A glycine sits in a loop of the target just after a helix ends, and with no side chain to cover it, its backbone lies open to a binder. The target is an HTH arsR-type domain-containing protein from Exiguobacterium, and the binder is a nanobody of 119 residues.

Target sequence: MNTDVETVSAYLKLLSDGIRLDMLNRLQEREHCVCDFVNVYGISQPAISRHLKLLRQAHIILERRDRQWIHFRLNPDHSHYALLVTILETLERPSLTEGNMC

Starting nanobody: QLQLVETGGGLVKPGGSLRLSCVVSGFSVSDYAIAWVRQAPGKELEWVSSINLKYGSAYYEDSVKGRFTISTDNAKNTLYLQMSSLKPEDTAVYYCARVSPKKGGYDYWGQGTQVTVSS

Backbone model:
């Protein structure tokens, strides 16, 4: 059983990666797929998928399938969602891709 | 028509500096994410840094943060990688590559420029 300190510490560790935090900032605005993130960051699809897997396994994001694409969104039911929103409020709003690539 | 050409590689001692250039033609550096990707002998391609003036900023792989700086000169349509505090592990062929907006991955590559860091 995790304590509150251990749980929050693990959560903050997952958010501490600059690309992962920026992904969450973008997901606050709308759903994204892997190709949207590749287009923004210029890293490989496997590297993007690894970031998304970490967030999904922690239930920070959710996925849904739409035809051939997987779309990701924030999980508003996550136990630390209010903390995430507070953190993201400190960041500038991102310039979004058009999104119709997915 | 689309072309990326890397220059600026060479032999340098550990702790030294180099600046790589990537001259782009056929598209604007301000419209696409463009990355530096390297390949050490016998190793897989490794993303180093990227810049996205349209939708993002500059991004760096952990091992180069604080040592490498990516930038552009939009008037010359050129991408740069300023490398400082070079280590033998930075030895590789360095490529600039355009990120594909539709497919993901990289759709156009330069020929590469060799960087060798050794005493």
């Amino acid at each position: 059983m995790n304590t509150d300190v251990e749980t929050v510490s693990a959560y903050l560790k997952l958010l501490s990666d600059g690309i992962r935090l920026d992904m969450l900032n973008r997901l606050q605005e709308r759903e994204h797929c892997v190709c949207d993130f590749v287009n923004v960051y210029g890293i490989s699809q496997p590297a993007i998928s690894r970031h998304l897997k970490l967030l999904r396994q922690a239930h920070i994001i959710l996925e849904r399938r739409d035809r051939q694409w997987i779309h990701f969104r924030l999980n508003p039911d996550h136990s630390h969602y209010a903390l995430l929103v507070t953190i993201l409020e400190t960041l500038e709003r991102p310039s979004l891709t058009e999104g119709n690539m997915c | 028509q689309l072309q990326l050409v890397e220059t600026g590689g060479g032999l340098v001692k550990p702790g030294g500096s180099l600046r790589l250039s990537c001259v782009v033609s056929g598209f604007s550096v301000s419209d696409y994410a463009i990355a530096w990707v390297r390949q050490a002998p016998g190793k897989e391609l490794e993303w180093v840094s990227s810049i996205n003036l349209k939708y993002g900023s500059a991004y760096y792989e952990d091992s180069v943060k604080g040592r490498f700086t990516i930038s552009t000169d939009n008037a010359k349509n050129t991408l740069y990688l300023q490398m400082s505090s070079l280590k033998p592990e930075d030895t590789a062929v360095y490529y600039c590559a355009r990120v594909s907006p539709k497919k993901g991955g990289y759709d156009y590559w330069g020929q590469g420029t060799q960087v060798t860091v050794s005493s």

Residues are numbered sequentially along each chain, with no antibody scheme, which makes that glycine G42. At the start, binder V99 and Y106 rest against it, while binder S50, N52 and Y106 hydrogen-bond to the target backbone from N39 to G42. Binder W47 lies against target I43.

All structures and binding effects here are computed, and only experiments could confirm them. Each mutant carries one edit to the binder and is compared with the reference, the best design so far.

## Mutant 1: A33T

Would A33T help or hurt the interaction with the target? It is predicted to hurt. A33, in CDR1, only grazes target N39 and V40, and with threonine there the nanobody cannot be placed with confidence. A branched side chain may need more room than this spot offers. The starting design remains the reference.

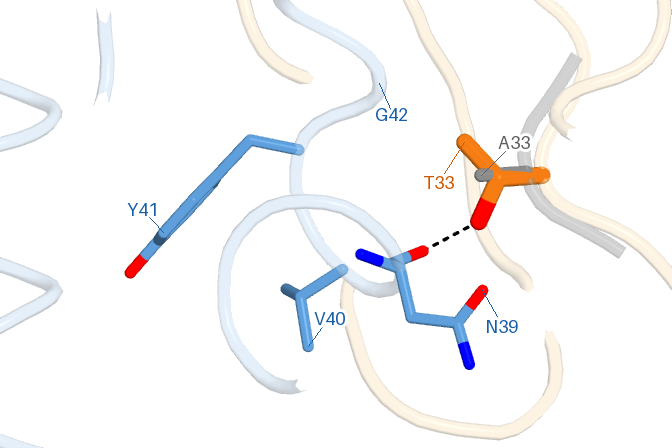
A33T near target N39, V40, Y41 and G42, with the old side chain in gray, the new one in orange and the target's residues in blue. Throughout, dashed lines are the polar contacts of just the one model drawn; the description keeps to bonds found in a majority of the models.

## Mutant 2: Y55Q

Does Y55Q favour binding or disfavour it? The prediction is that it disfavours binding. In CDR2, Y55 lies against target L96 and T97, and its backbone hydrogen-bonds to target R26. The mutant has no reliable bound model, perhaps because flexible, polar glutamine cannot supply the flat surface of a ring. The edit is dropped.

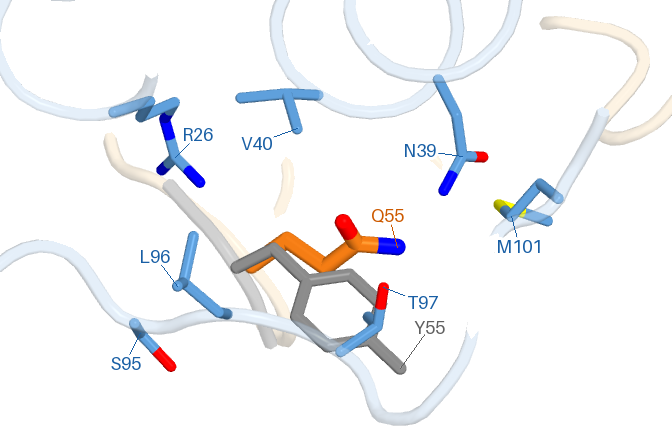
Y55Q with target R26, V40, L96 and T97.

## Mutant 3: Y59W

Does Y59W raise, lower or preserve binding to the target? It raises predicted binding. Y59, in CDR2, contacts target V40 and Y41. Tryptophan keeps Y41 and trades V40 for G18, I19 and D22, so its larger ring probably helps by bridging to another target helix.

The surroundings adjust too. Binder S50 now meets target G42, binder Y55 meets target V40, and binder P101 meets target C35. Meanwhile, Y55 lets go of target R26 and L96, and binder N52 loses its bond to the target's V40 backbone. This mutant becomes the reference.

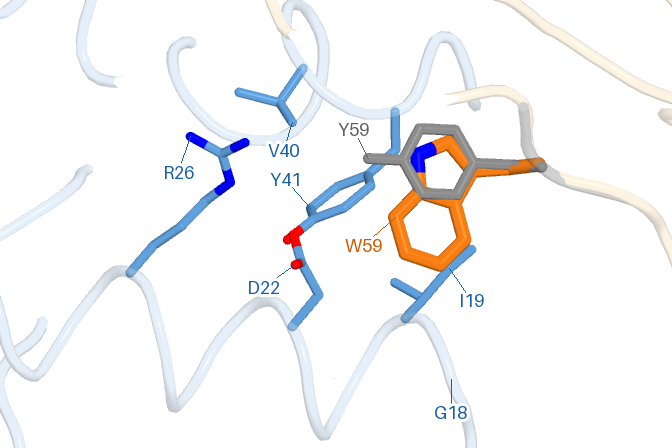
Y59W among target G18, I19, D22, V40 and Y41.

## Mutant 4: P101F

Would P101F help or hurt the interaction? It is expected to hurt badly. P101, in CDR3, nestles against target C35, N39 and M101, and phenylalanine keeps all but C35. That seems a small loss for so large an effect, so proline's rigid ring may also hold the loop in shape. Proline stays.

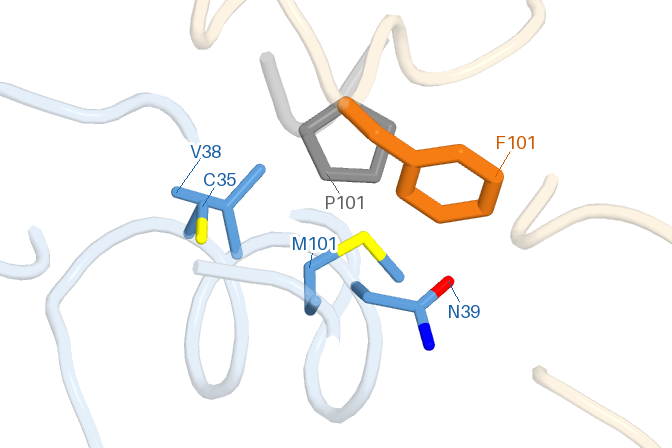
P101F beside target C35, V38, N39 and M101.

## Mutant 5: Y55N

Does Y55N favour binding or disfavour it? It strongly disfavours modelled binding. In the current reference, Y55 hydrogen-bonds to target N39 and leans on V40. Asparagine only brushes target R26, V40, S95 and T97. Although it can form hydrogen bonds, it appears too short to engage this surface, and the reference is unchanged.

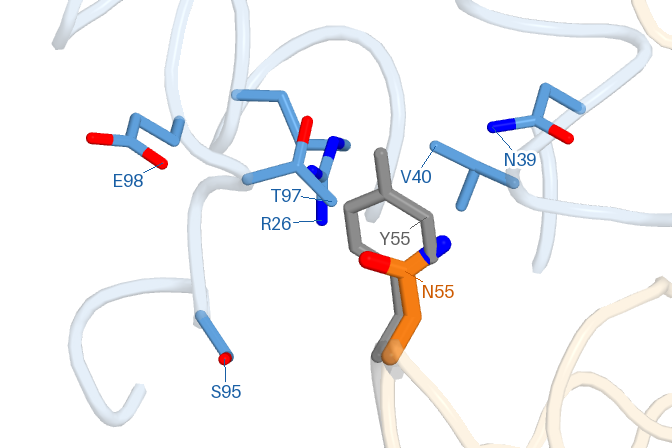
Y55N with target R26, N39, V40, S95 and T97.

## Mutant 6: N52L

Is binding raised, lowered or preserved by N52L? Computed binding is sharply lowered. N52, in CDR2, hydrogen-bonds to both the backbone and the side chain of target N39. Leucine is similar in size but has no polar group, and the mutant finds no dependable position on the target. The missing amide is the likely cause, and N52 is kept.

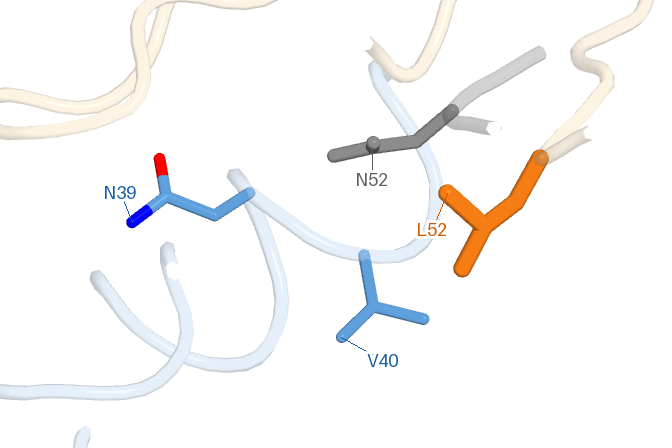
N52L next to target N39 and V40.

## Mutant 7: G104V

Would G104V help or hurt the interaction with the target? In the prediction, it hurts a great deal. G104, in CDR3, hydrogen-bonds to target Q45, backbone to backbone. With valine, the bound arrangement becomes uncertain. Such a bond needs the chains to come close, and a branched side chain could block that approach or distort the loop. The edit is set aside.

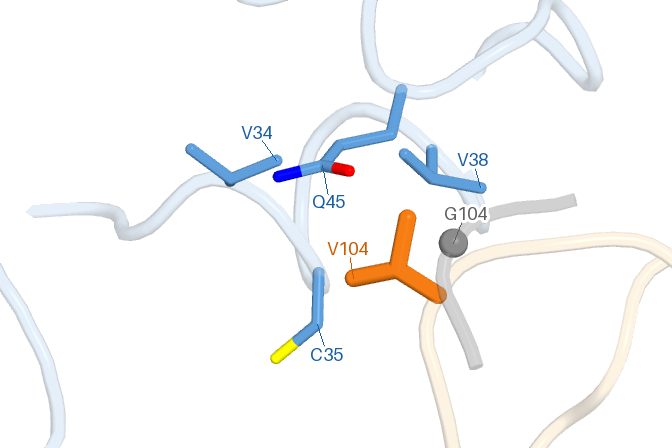
G104V near target V34, C35, V38 and Q45.

## Mutant 8: N52I

Does N52I favour binding or disfavour it? It is predicted to disfavour binding heavily. Like leucine, isoleucine cannot replace asparagine's hydrogen bonds to target N39, and again no convincing complex emerges. Moving the branch point rescues nothing, which suggests that polarity matters more here than the shape of the hydrocarbon. The reference stands.

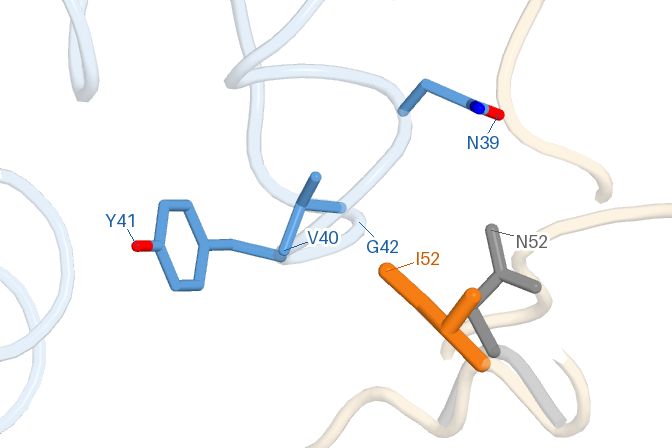
N52I laid onto the earlier design's pose, with target N39, V40, Y41 and G42.

## Mutant 9: G104A

Does G104A raise, lower or preserve binding? It greatly lowers expected binding. Alanine touches target V38 and Q45 but lacks glycine's backbone bond to Q45. Binder P101 also comes away from target C35, N39 and M101, as though a single methyl group had displaced CDR3. New contacts from binder W47 to target I19 and from binder Y55 to target S95 do not make up the difference, so glycine stays.

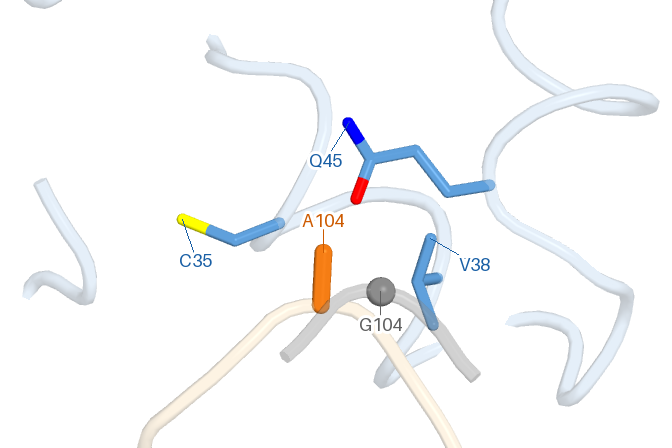
G104A beside target C35, V38 and Q45.

## Mutant 10: Y55F

Would Y55F help or hurt the interaction? It helps the modelled interaction. Removing tyrosine's hydroxyl gives up the hydrogen bond to target N39, but the ring keeps V40 and now also lies against target N39, S95 and T97. A hydroxyl must shed water to enter an interface, so its bond may have been worth less than this broader fit. The new reference carries Y55F/Y59W.

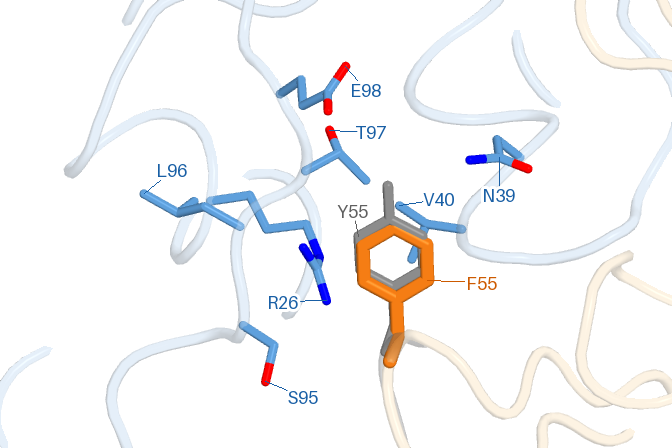
Y55F among target N39, V40, S95 and T97.

## Mutant 11: F55H

Does F55H favour binding or disfavour it? It disfavours computed binding by a wide margin. Histidine still contacts target V40 and T97, and adds hydrogen bonds to target R26, T97 and the backbone of S95. However, binder N52 loses its bond to the side chain of target N39, and binder P101 leaves target C35 and N39. The new polar contacts apparently cannot repay the disturbance around N39, and F55 is retained.

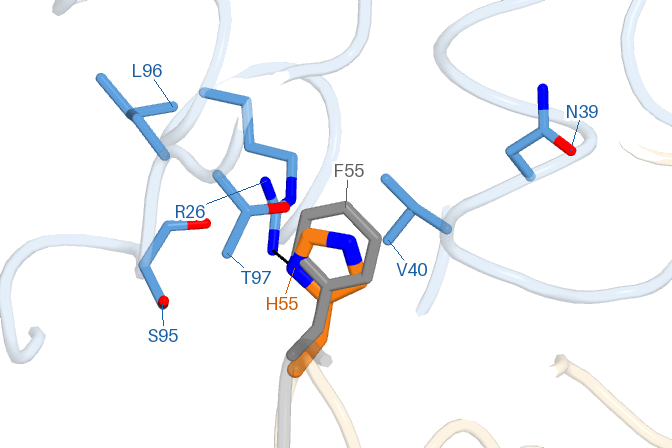
F55H with target R26, N39, V40, S95 and T97.

## Mutant 12: W59Y

Is binding raised, lowered or preserved by W59Y? Predicted binding falls steeply. Tyrosine returns to target V40 and Y41, giving up tryptophan's reach to I19 and D22. Binder F55 also loses target S95, and binder P101 loses target C35. The larger ring is thus preferred with either tyrosine or phenylalanine at binder position 55, and W59 stays.

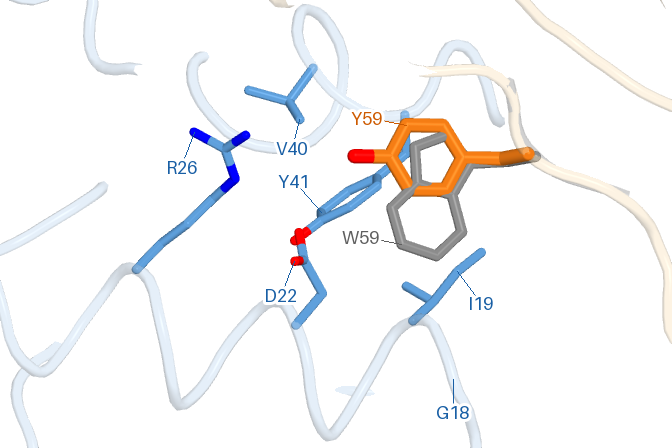
W59Y among target I19, D22, V40 and Y41.

## Mutant 13: A35H

Would A35H help or hurt the interaction with the target? It is computed to hurt severely. Binder A35, in CDR1, makes only glancing contact with target G42, and the histidine mutant has no trustworthy placement. Light contact need not mean spare room: a ring here may crowd the target loop or neighbouring binder side chains. The edit is not kept.

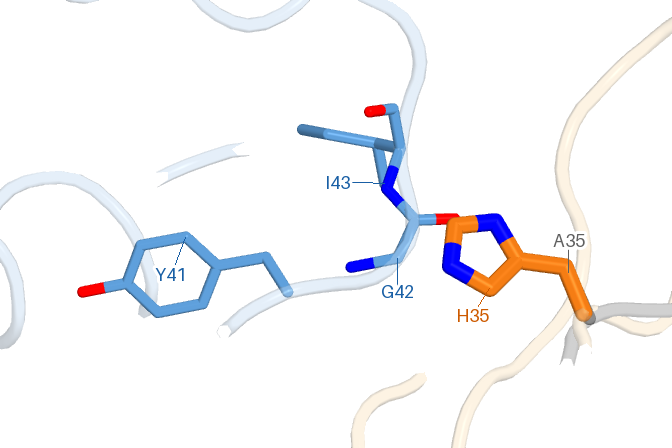
A35H laid onto the earlier design's pose, near target Y41, G42 and I43.

## Mutant 14: F55V

Does F55V favour binding or disfavour it? It is expected to disfavour binding strongly. Where phenylalanine covers target N39, V40, S95 and T97, valine merely skims R26, V40, S95 and T97. Binder N52 loses its bond to the side chain of target N39, and binder P101 parts from target C35 and M101. Being hydrophobic seems insufficient without the ring's reach, so the reference keeps F55.

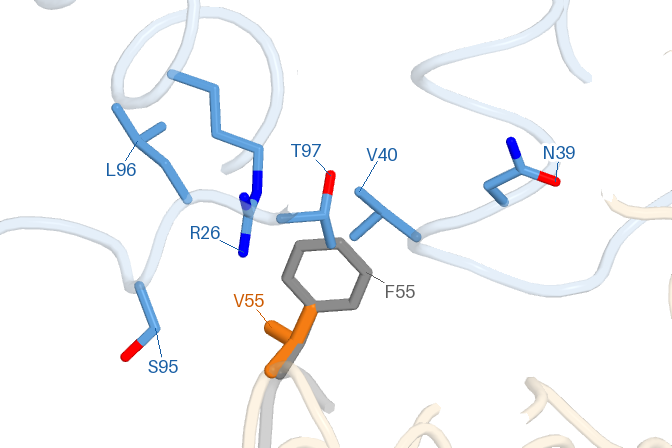
F55V with target R26, N39, V40, S95 and T97.

## Mutant 15: G104S

Does G104S raise, lower or preserve binding to the target? It lowers modelled binding markedly. Serine touches target Q45 and hydrogen-bonds to it, but the link between the backbones is gone. Binder N52 and F55 each lose an interaction with target N39, and binder P101 loses target C35. A side-chain bond appears a poor substitute for glycine's close fit, and the edit is dropped.

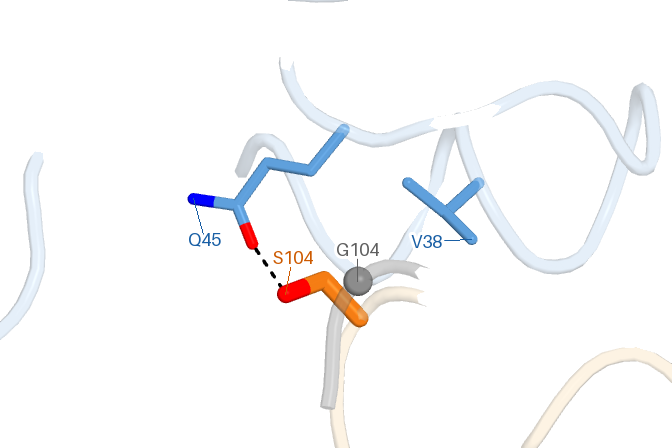
G104S next to target V38 and Q45.

## Mutant 16: A35R

Would A35R help or hurt the interaction? It is predicted to do substantial harm. Long, charged arginine replaces a methyl group at the fringe of target G42, and the complex can no longer be modelled with confidence. As with histidine, lack of space is plausible, though there are no reliable contacts to show it. Alanine remains.

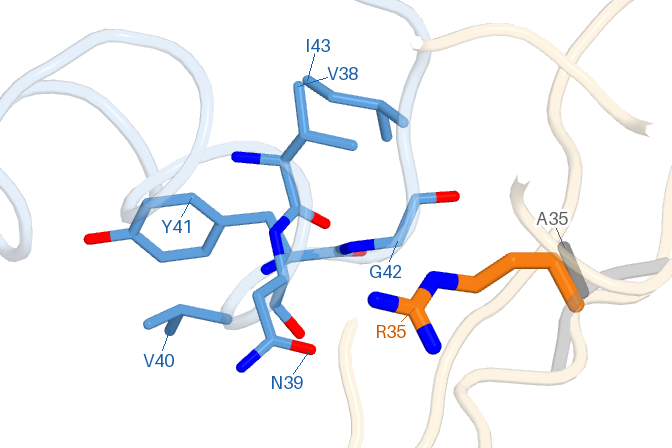
A35R laid onto the earlier design's pose, with the target stretch from V38 to I43.

## Mutant 17: N52V

Does N52V favour binding or disfavour it? It greatly disfavours predicted binding. Valine's side chain cannot hydrogen-bond to target N39, and how this mutant would sit is unresolved. It is smaller than leucine or isoleucine and still fares poorly, which points to the lost amide more than to excess bulk. N52 is retained.

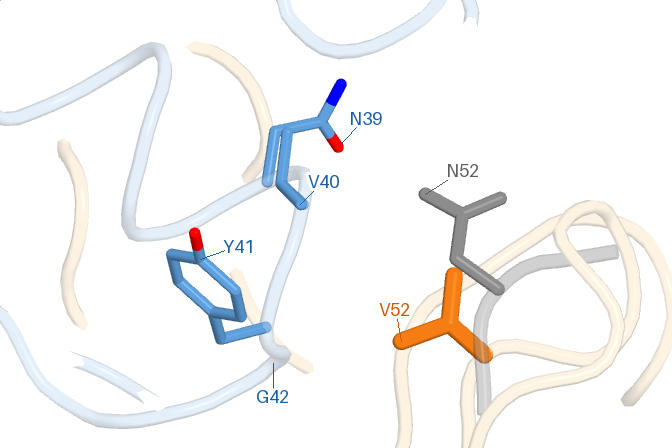
N52V near target N39, V40, Y41 and G42.

## Mutant 18: G104Y

Is binding raised, lowered or preserved by G104Y? Expected binding is far lower. Tyrosine puts a large ring where glycine meets the backbone of target Q45, and no well-defined complex results. The ring probably cannot fit while CDR3 stays so close to the target. The reference is unchanged.

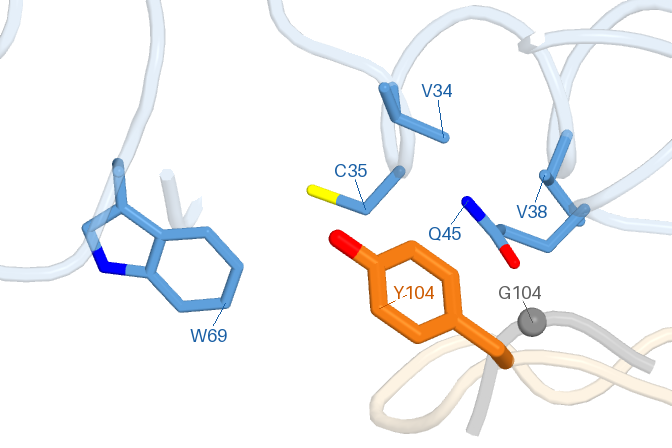
G104Y with target V34, C35, V38, Q45 and W69.

## Mutant 19: G104A

Would G104A help or hurt now that the reference carries F55? It again hurts the computed interaction badly. Alanine rests against target Q45 without the backbone bond. As with serine, binder N52 and F55 lose interactions with target N39, and binder P101 leaves target C35. A new hydrogen bond from binder W47 to the backbone of target G42 does not compensate, and glycine stays.

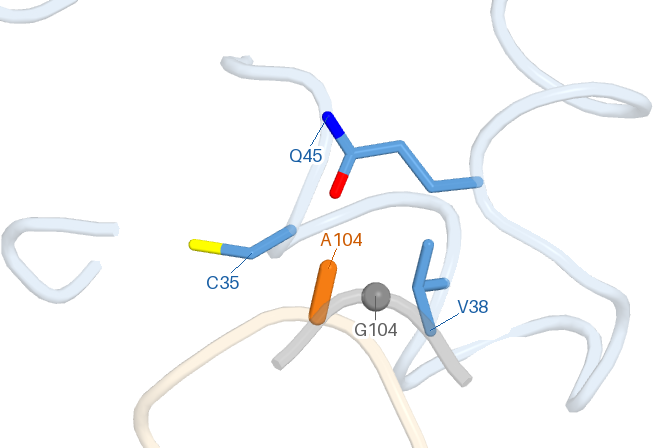
G104A near target C35, V38 and Q45.

## What this target wants

The best design overall is Y55F/Y59W. It is predicted to bind far better than the starting nanobody, and its interface is modelled with confidence.

Final sequence: QLQLVETGGGLVKPGGSLRLSCVVSGFSVSDYAIAWVRQAPGKELEWVSSINLKFGSAWYEDSVKGRFTISTDNAKNTLYLQMSSLKPEDTAVYYCARVSPKKGGYDYWGQGTQVTVSS

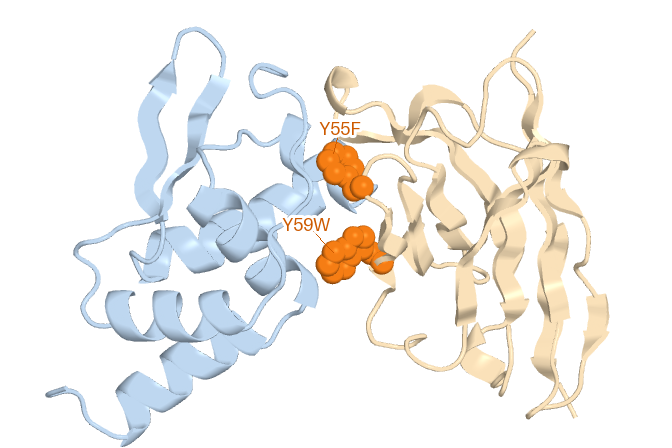
The whole final complex, with the target in pale blue, the binder in pale orange and the side chains changed by Y55F/Y59W as orange spheres.

The predictions favour a binder that hydrogen-bonds to the target's exposed backbone. Binder N52, S50, Y106 and G104 do this at target N39, Y41, G42 and Q45, respectively. Position 52 does best with asparagine, whose amide also reaches the side chain of target N39. Position 104 does best with glycine, since even alanine and serine lose the backbone bond.

Around that polar core, the predictions favour rings. Tryptophan at binder position 59 spans target I19, D22 and Y41, phenylalanine at 55 covers target N39, V40, S95 and T97, and proline at 101 fits against target C35, N39 and M101. Binder W47 adds packing at target I19 and I43, and binder V99 at target V38 and G42, though these two, like S50 and Y106, are untested by any edit.

For predicted binding, the things to avoid in the binder are aliphatic residues at 52, smaller or more polar residues at 55, tyrosine at 59, phenylalanine at 101 and a side chain at 104. The alanines at 33 and 35 are best left small. An added hydrogen bond is no guarantee of improvement, especially when it comes at the cost of the existing fit around target C35, N39 and Q45.